How can a binder grip the side of a helix where greasy side chains sit among polar ones? It has to bury the hydrophobic groups while leaving their neighbors access to water or a new hydrogen-bond partner. That is the problem this site on an SMI1/KNR4 family protein from Pseudomonadota poses for a nanobody. All structures and binding effects here are predicted by computation, not measured.

Target sequence: MNIKSISGVAEINKGATQNELISLEVQLGNSIPSEYRTLLENANGFALKNGLIVYPTAEIFERNETFEVTEYAPGYLAIGDDSGGRAILISIEGNGVYLVDQGSMDPDEFELLSPTLSDWILQGCKLV

Starting nanobody: QVQLQESGGGLVQAGGSLRLSCTTSGRTDDVVLISWFRQAPGEEREFVGAISWNGRLTYYADSVKGRFTISRDNAKNTFYLQMNSLKTEDTAVYYCAALEKGDIFEEENYAYWGQGTQVTVSS

A model of the two together, with the target as the first chain:
Amino acid sequence: MNIKSISGVAEINKGATQNELISLEVQLGNSIPSEYRTLLENANGFALKNGLIVYPTAEIFERNETFEVTEYAPGYLAIGDDSGGRAILISIEGNGVYLVDQGSMDPDEFELLSPTLSDWILQGCKLV
Amino acid sequence: QVQLQESGGGLVQAGGSLRLSCTTSGRTDDVVLISWFRQAPGEEREFVGAISWNGRLTYYADSVKGRFTISRDNAKNTFYLQMNSLKTEDTAVYYCAALEKGDIFEEENYAYWGQGTQVTVSS
Repeated sequence: MNIKSISGVAEINKGATQNELISLEVQLGNSIPSEYRTLLENANGFALKNGLIVYPTAEIFERNETFEVTEYAPGYLAIGDDSGGRAILISIEGNGVYLVDQGSMDPDEFELLSPTLSDWILQGCKLV
Repeated sequence: QVQLQESGGGLVQAGGSLRLSCTTSGRTDDVVLISWFRQAPGEEREFVGAISWNGRLTYYADSVKGRFTISRDNAKNTFYLQMNSLKTEDTAVYYCAALEKGDIFEEENYAYWGQGTQVTVSS
């Protein structure tokens, strides 16, 4: 995944260590999808100038607790937000990148952003 | 506040087995995982392994992987460390600790600790 080539990059953190990834997985109580692991290994969080934030490993557990993802959207993981009240989700067991209102966290209202995380990155992390 | 209490330590011959228990009590709502640490005389405390609070994911230090197993009781308040194929190098005080946030490998992130239980492996 080539994050540096995305138009409008504001910040890119260095890649997550294996210990950071293991610590995240044990805290979550689940392995993370392989594409998401690869993303975090390339950049442990990043931000675009348009307000998109992809979380570093240290924030992922707390952000998912704050949004109550396990309660309202079981099987999904919030990996970022748009800085405008919407969260970016992936499926723990499946594919797809989704957008949802943070206040509802309602699977019936998920908007598909991309069929895969890799394609979402390739297309420049579009929110439409 | 979480209280932790270890039990099950003792003397065992090399090649033997021992099971330690860690009983949790108090407010556990914010605990995300339980880890085991150990400290040999004159050494720094070292990470042994961790289990997520839901019991579904475990991780072990390389020195014990394949010999030690961490599990949680169905009654939900006791965690076990099953130690098999014990070596004299496993002699240490064993601690369980509860994490609420942070890196699981950094002992400074663990807010709650048991008092420890001695394991002695004789040759």

Numbering is sequential along each chain, not by an antibody scheme. At the start, the binder's L33, S52 and I104, one from each CDR loop, converge on target V26. Binder Y59 and F105 cover target I22, while binder G102 and I104 make backbone hydrogen bonds to target Q27 and S23. This design is the first running best.

Step 1 changes D to N at position 103 and I to F at position 104, both in CDR3. The predicted effect on binding, judged against the running best, is a large reduction. D103 only grazes target S23, but I104 rests against target S23 and V26. The variant cannot be placed reliably on the target. An aromatic ring may be too bulky here, though neither change is tested alone.

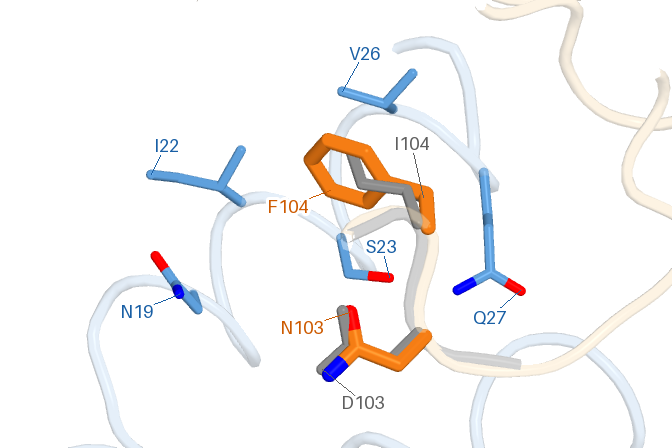
D to N at position 103 and I to F at position 104, overlaid on the earlier pose, with old side chains gray, new ones orange, and target residues including S23 and V26 blue. Only one of the repeated predictions is pictured each time, with dashes for its possible hydrogen bonds; the text follows the consensus of the predictions, so the two can differ.

Step 2 changes D to S at position 30 in CDR1 and Y to H at position 110 in CDR3. Given these changes, the model would expect greatly diminished binding. Neither position holds a steady target contact before or after. Elsewhere, binder R56 gains a hydrogen bond to target N30 and binder L99 meets target Q27, so the contacts do not explain the loss.

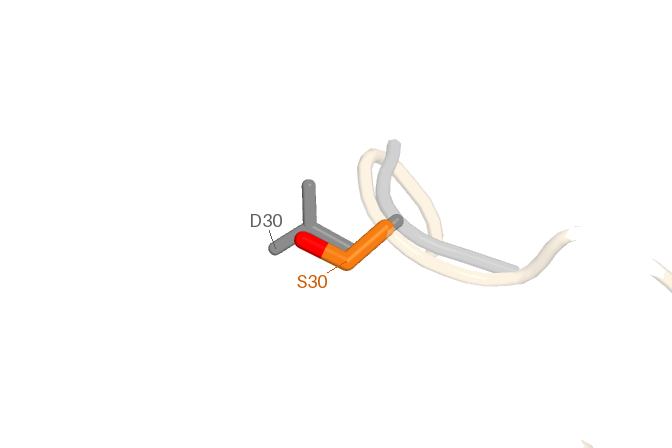
D to S at position 30, with no target residue near enough to draw.

Step 3 changes S to V at position 52 in CDR2 and K to D at position 101 in CDR3. This variant probably binds much less strongly. S52 sits against target V26 and K101 brushes target Q27; afterward, no dependable binding arrangement emerges. Valine's branch may crowd V26, or the reversed charge may be unwelcome at a site that includes target E62.

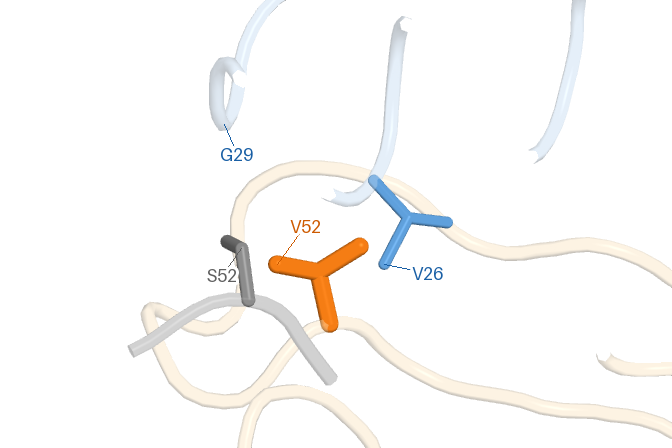
S to V at position 52, beside target V26 and G29.

Step 4 changes L to I at position 57 in CDR2 and D to P at position 103 in CDR3. The computed effect on binding is an improvement. Isoleucine keeps leucine's contacts with target E25, G29 and N30 and adds V26, so branching nearer the backbone may cover this hydrophobic spot better. P103 lightly touches target S23, as the aspartate does, and also Q27; its ring may steady the loop between the hydrogen-bonding G102 and I104. The credit cannot be divided, and both changes enter the running best.

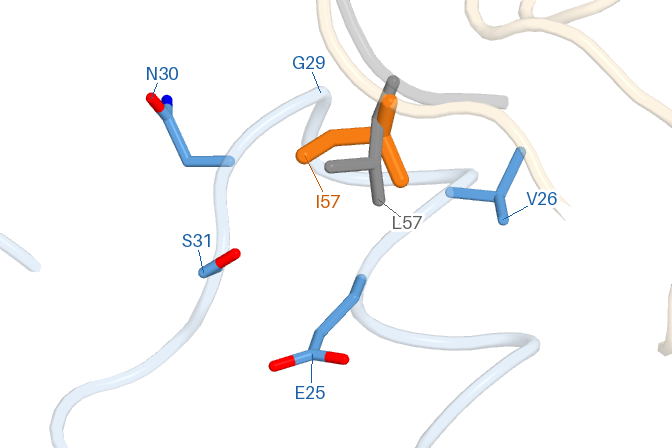
L to I at position 57, with target E25, V26, G29, N30 and S31.

Step 5 changes S to F at position 52 and Y to F at position 59, both in CDR2. Given this pair, binding is expected to be sharply diminished. The original residues lie against target V26 and I22 respectively, and the variant's placement is uncertain. A ring may not fit in serine's space, though losing the tyrosine hydroxyl could also matter.

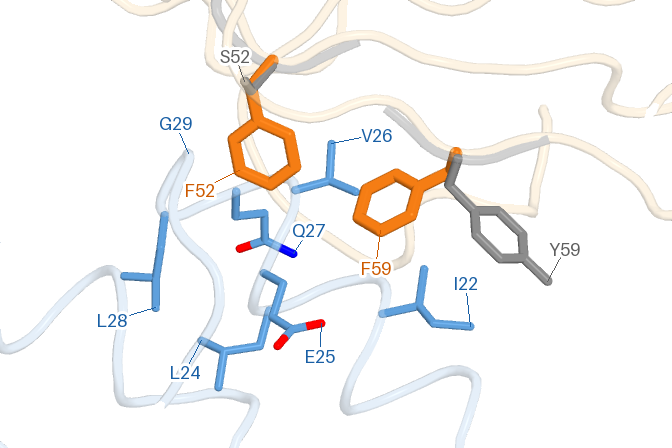
S to F at position 52 and Y to F at position 59, overlaid on the earlier pose near target I22, E25 and V26.

Step 6 changes N to Q at position 54 and I to A at position 57 in CDR2. The variant probably binds far less strongly. N54 hydrogen-bonds to the backbone of target G29, and I57 spans the helix end and the following loop. The new contacts cannot be assigned, but a longer amide could overshoot its partner, and alanine offers little packing surface.

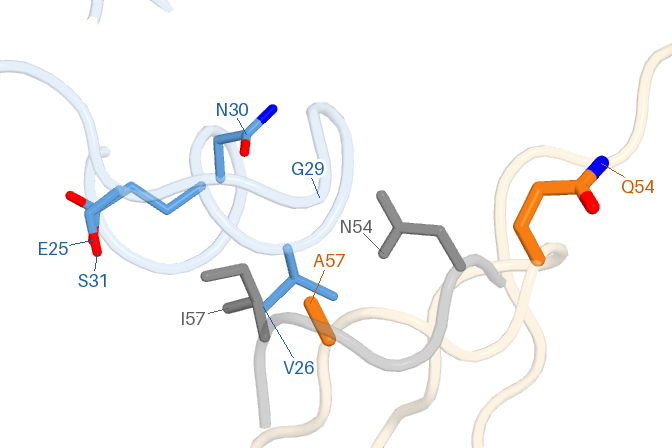
N to Q at position 54 and I to A at position 57, with target E25, V26, G29 and N30.

Step 7 changes G to E at position 102 and F to W at position 105 in CDR3. The modelled effect on binding is a steep reduction. G102's backbone bond to target Q27 and F105's contacts with target N19 and I22 give way to an unresolved complex. The loop may need glycine's compactness and flexibility, or tryptophan may be too large.

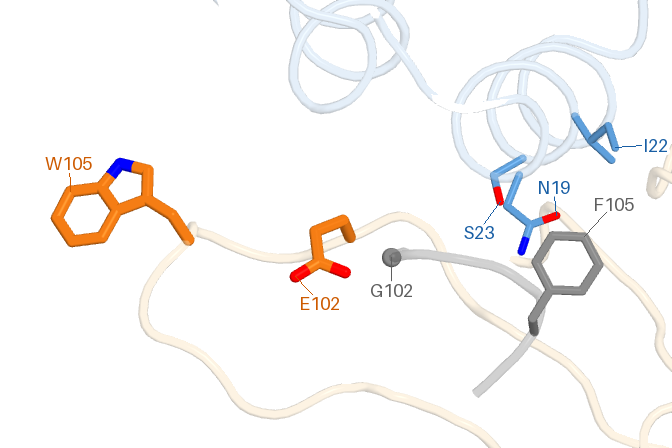
G to E at position 102 and F to W at position 105, overlaid on the earlier pose near target N19, I22 and S23.

Step 8 changes R to S at position 56 and Y to I at position 59 in CDR2. Here the model would expect much diminished binding. R56 hydrogen-bonds to target N30 in the running best, and Y59 covers target I22. The variant finds no convincing fit, perhaps because the shorter side chains fall short of those partners.

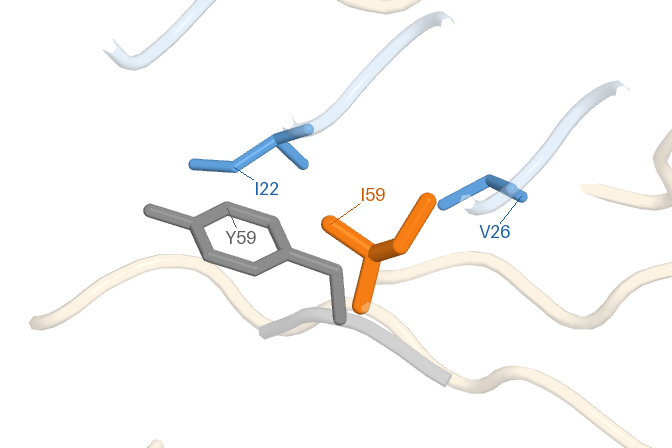
Y to I at position 59, overlaid on the earlier pose beside target I22 and V26.

Step 9 changes S to V at position 52 and Y to D at position 59. This variant probably binds much more weakly. The contacts with target V26 and I22 have no trustworthy counterpart afterward. Besides possible crowding by valine, a carboxylate is costly to strip of water against a hydrocarbon like I22.

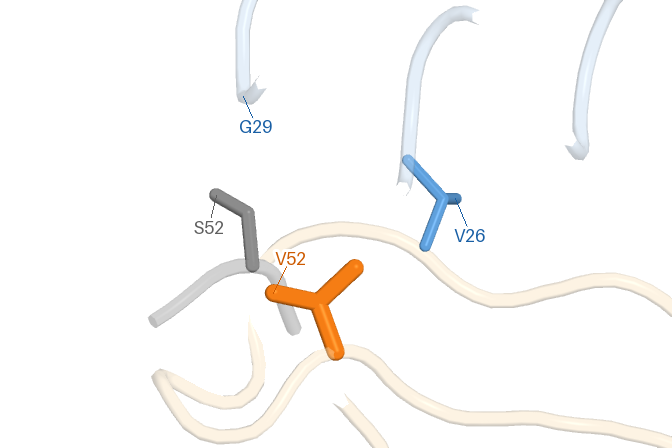
S to V at position 52, near target V26 and G29.

Step 10 changes V to T at position 32 in CDR1 and Y to L at position 59 in CDR2. The predicted effect on binding is a large reduction. V32 meets target Q27 and F61, whereas the more polar threonine keeps only F61. Leucine still reaches target I22, but binder F105 loses that residue and binder I104 loses its backbone bond to target S23. A change can thus preserve a local contact while the interface loosens elsewhere.

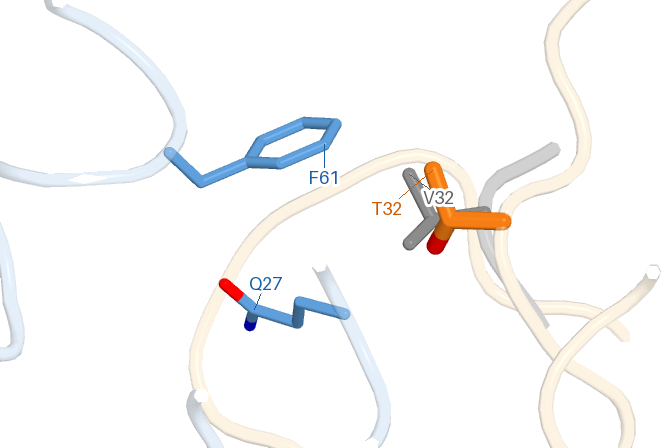
V to T at position 32, with target Q27 and F61.

Step 11 changes I to L at position 51 and I to R at position 57 in CDR2. Given both, expected binding is greatly diminished. I51 only skims target V26, while I57 lies across target E25, V26, G29 and N30. Arginine might in principle pair with E25, yet no clear complex results. A long, charged chain may be a poor substitute for compact hydrophobic packing.

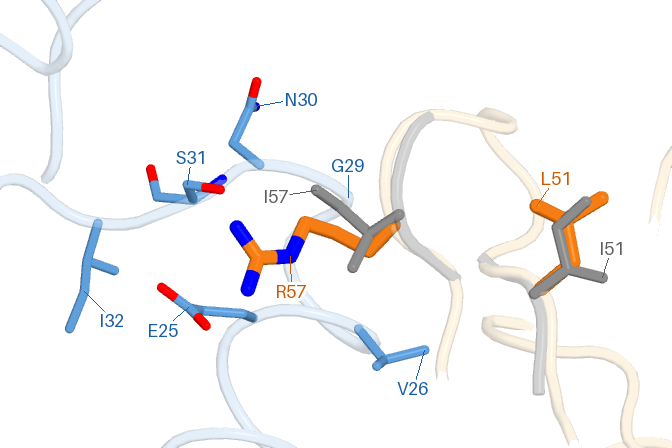
I to L at position 51 and I to R at position 57, overlaid on the earlier pose near target E25, V26, G29 and N30.

Step 12 changes S to D at position 52 and Y to R at position 59. The variant probably binds far less strongly. Its geometry is uncertain, but both changes put charge where neutral residues meet target V26 and I22, and neither hydrophobic side chain can compensate for it.

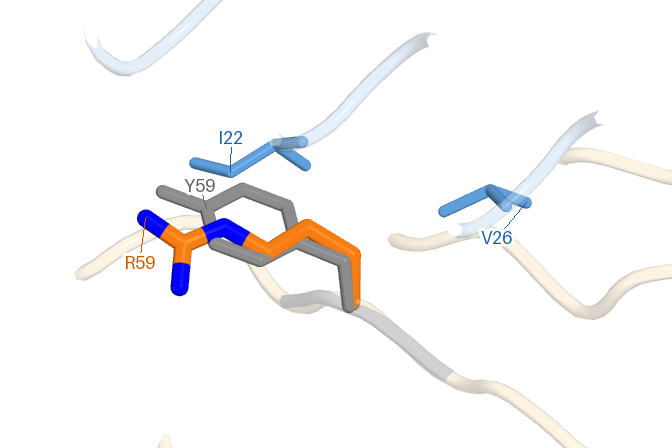
Y to R at position 59, overlaid on the earlier pose beside target I22 and V26.

Step 13 changes S to V at position 52 and I to L at position 57. Judged against the running best, the computed effect on binding is a large reduction. Both existing residues touch target V26, and the variant has no reliable placement. Leucine is compatible with the starting interface, so suspicion falls on valine, which also appears in steps 3 and 9, although never alone.

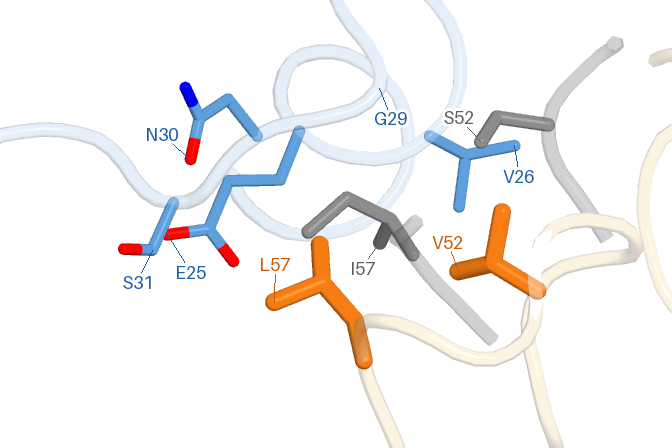
S to V at position 52 and I to L at position 57, with target E25, V26, G29 and N30.

Step 14 changes D to S at position 29 and L to A at position 33, both in CDR1. Given these changes, the model would expect improved binding. Binder position 29 has no steady target contact in either form. L33 leans on target V26 and Q27, whereas alanine just grazes V26, and binder F105 loses contact with target I22. The contacts do not explain the gain; relief of crowding or removal of a negative charge might. Both changes join the running best.

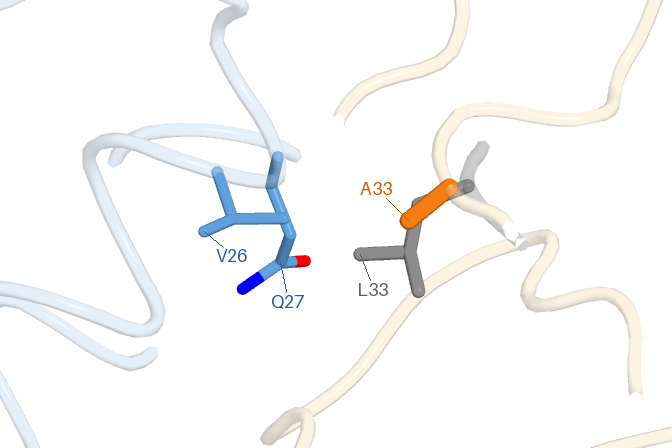
L to A at position 33, beside target V26 and Q27.

Step 15 changes V to T at position 32 in CDR1 and N to E at position 54 in CDR2. This variant probably binds much less strongly. Threonine retains valine's contacts with target Q27 and F61, and binder F105 regains target I22. Position 54, however, loses its hydrogen bond to the backbone of target G29 and all steady contact. Unlike asparagine, a charged glutamate side chain cannot donate a hydrogen bond, which is a plausible cause, though threonine's polarity may contribute.

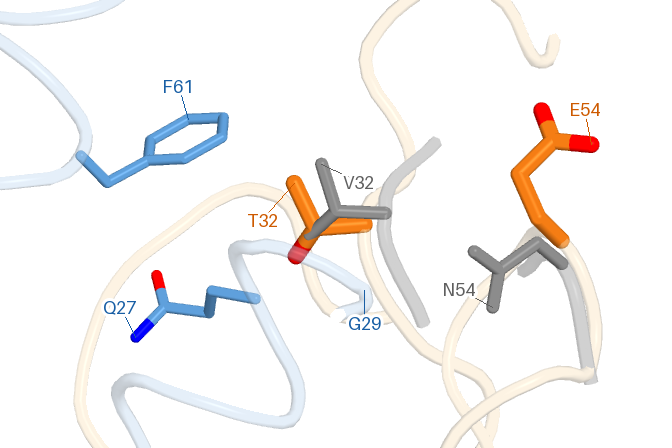
V to T at position 32 and N to E at position 54, with target Q27, G29 and F61.

The overall best is the design from step 14, carrying S29, A33, I57 and P103. It is predicted to bind far better than the start, and its interface is modelled with confidence.

Final nanobody: QVQLQESGGGLVQAGGSLRLSCTTSGRTSDVVAISWFRQAPGEEREFVGAISWNGRITYYADSVKGRFTISRDNAKNTFYLQMNSLKTEDTAVYYCAALEKGPIFEEENYAYWGQGTQVTVSS

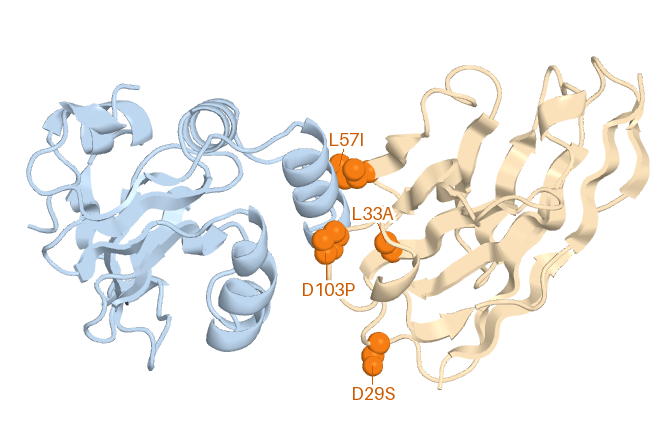
The whole final complex, with the target pale blue, the binder pale orange and side chains that differ from the start as orange spheres.

What the predictions favor is compact packing around target V26: a small serine at binder position 52 and isoleucines at 57 and 104, with alanine sufficient at 33. Around this center, aromatic binder Y59 covers target I22, binder F105 meets target N19, and nonpolar binder V32 lies against target Q27 and F61. Polar contacts complete the grip. Binder N54 and R56 hydrogen-bond to the target loop at G29 and N30, and binder K101 rests on target F61 while forming a salt bridge with target E62. Binder G102 and I104, flanking a proline, make backbone bonds to target Q27 and S23.

Because the changes come in pairs, advice on any single position is an inference. Still, the predictions argue against bulk or charge at binder position 52, alanine or arginine at 57, threonine at 32, replacing N54 or Y59, and enlarging the CDR3 residues that face the helix. They favor uncharged, closely fitting side chains over the hydrophobic patch, with the surrounding hydrogen bonds left intact.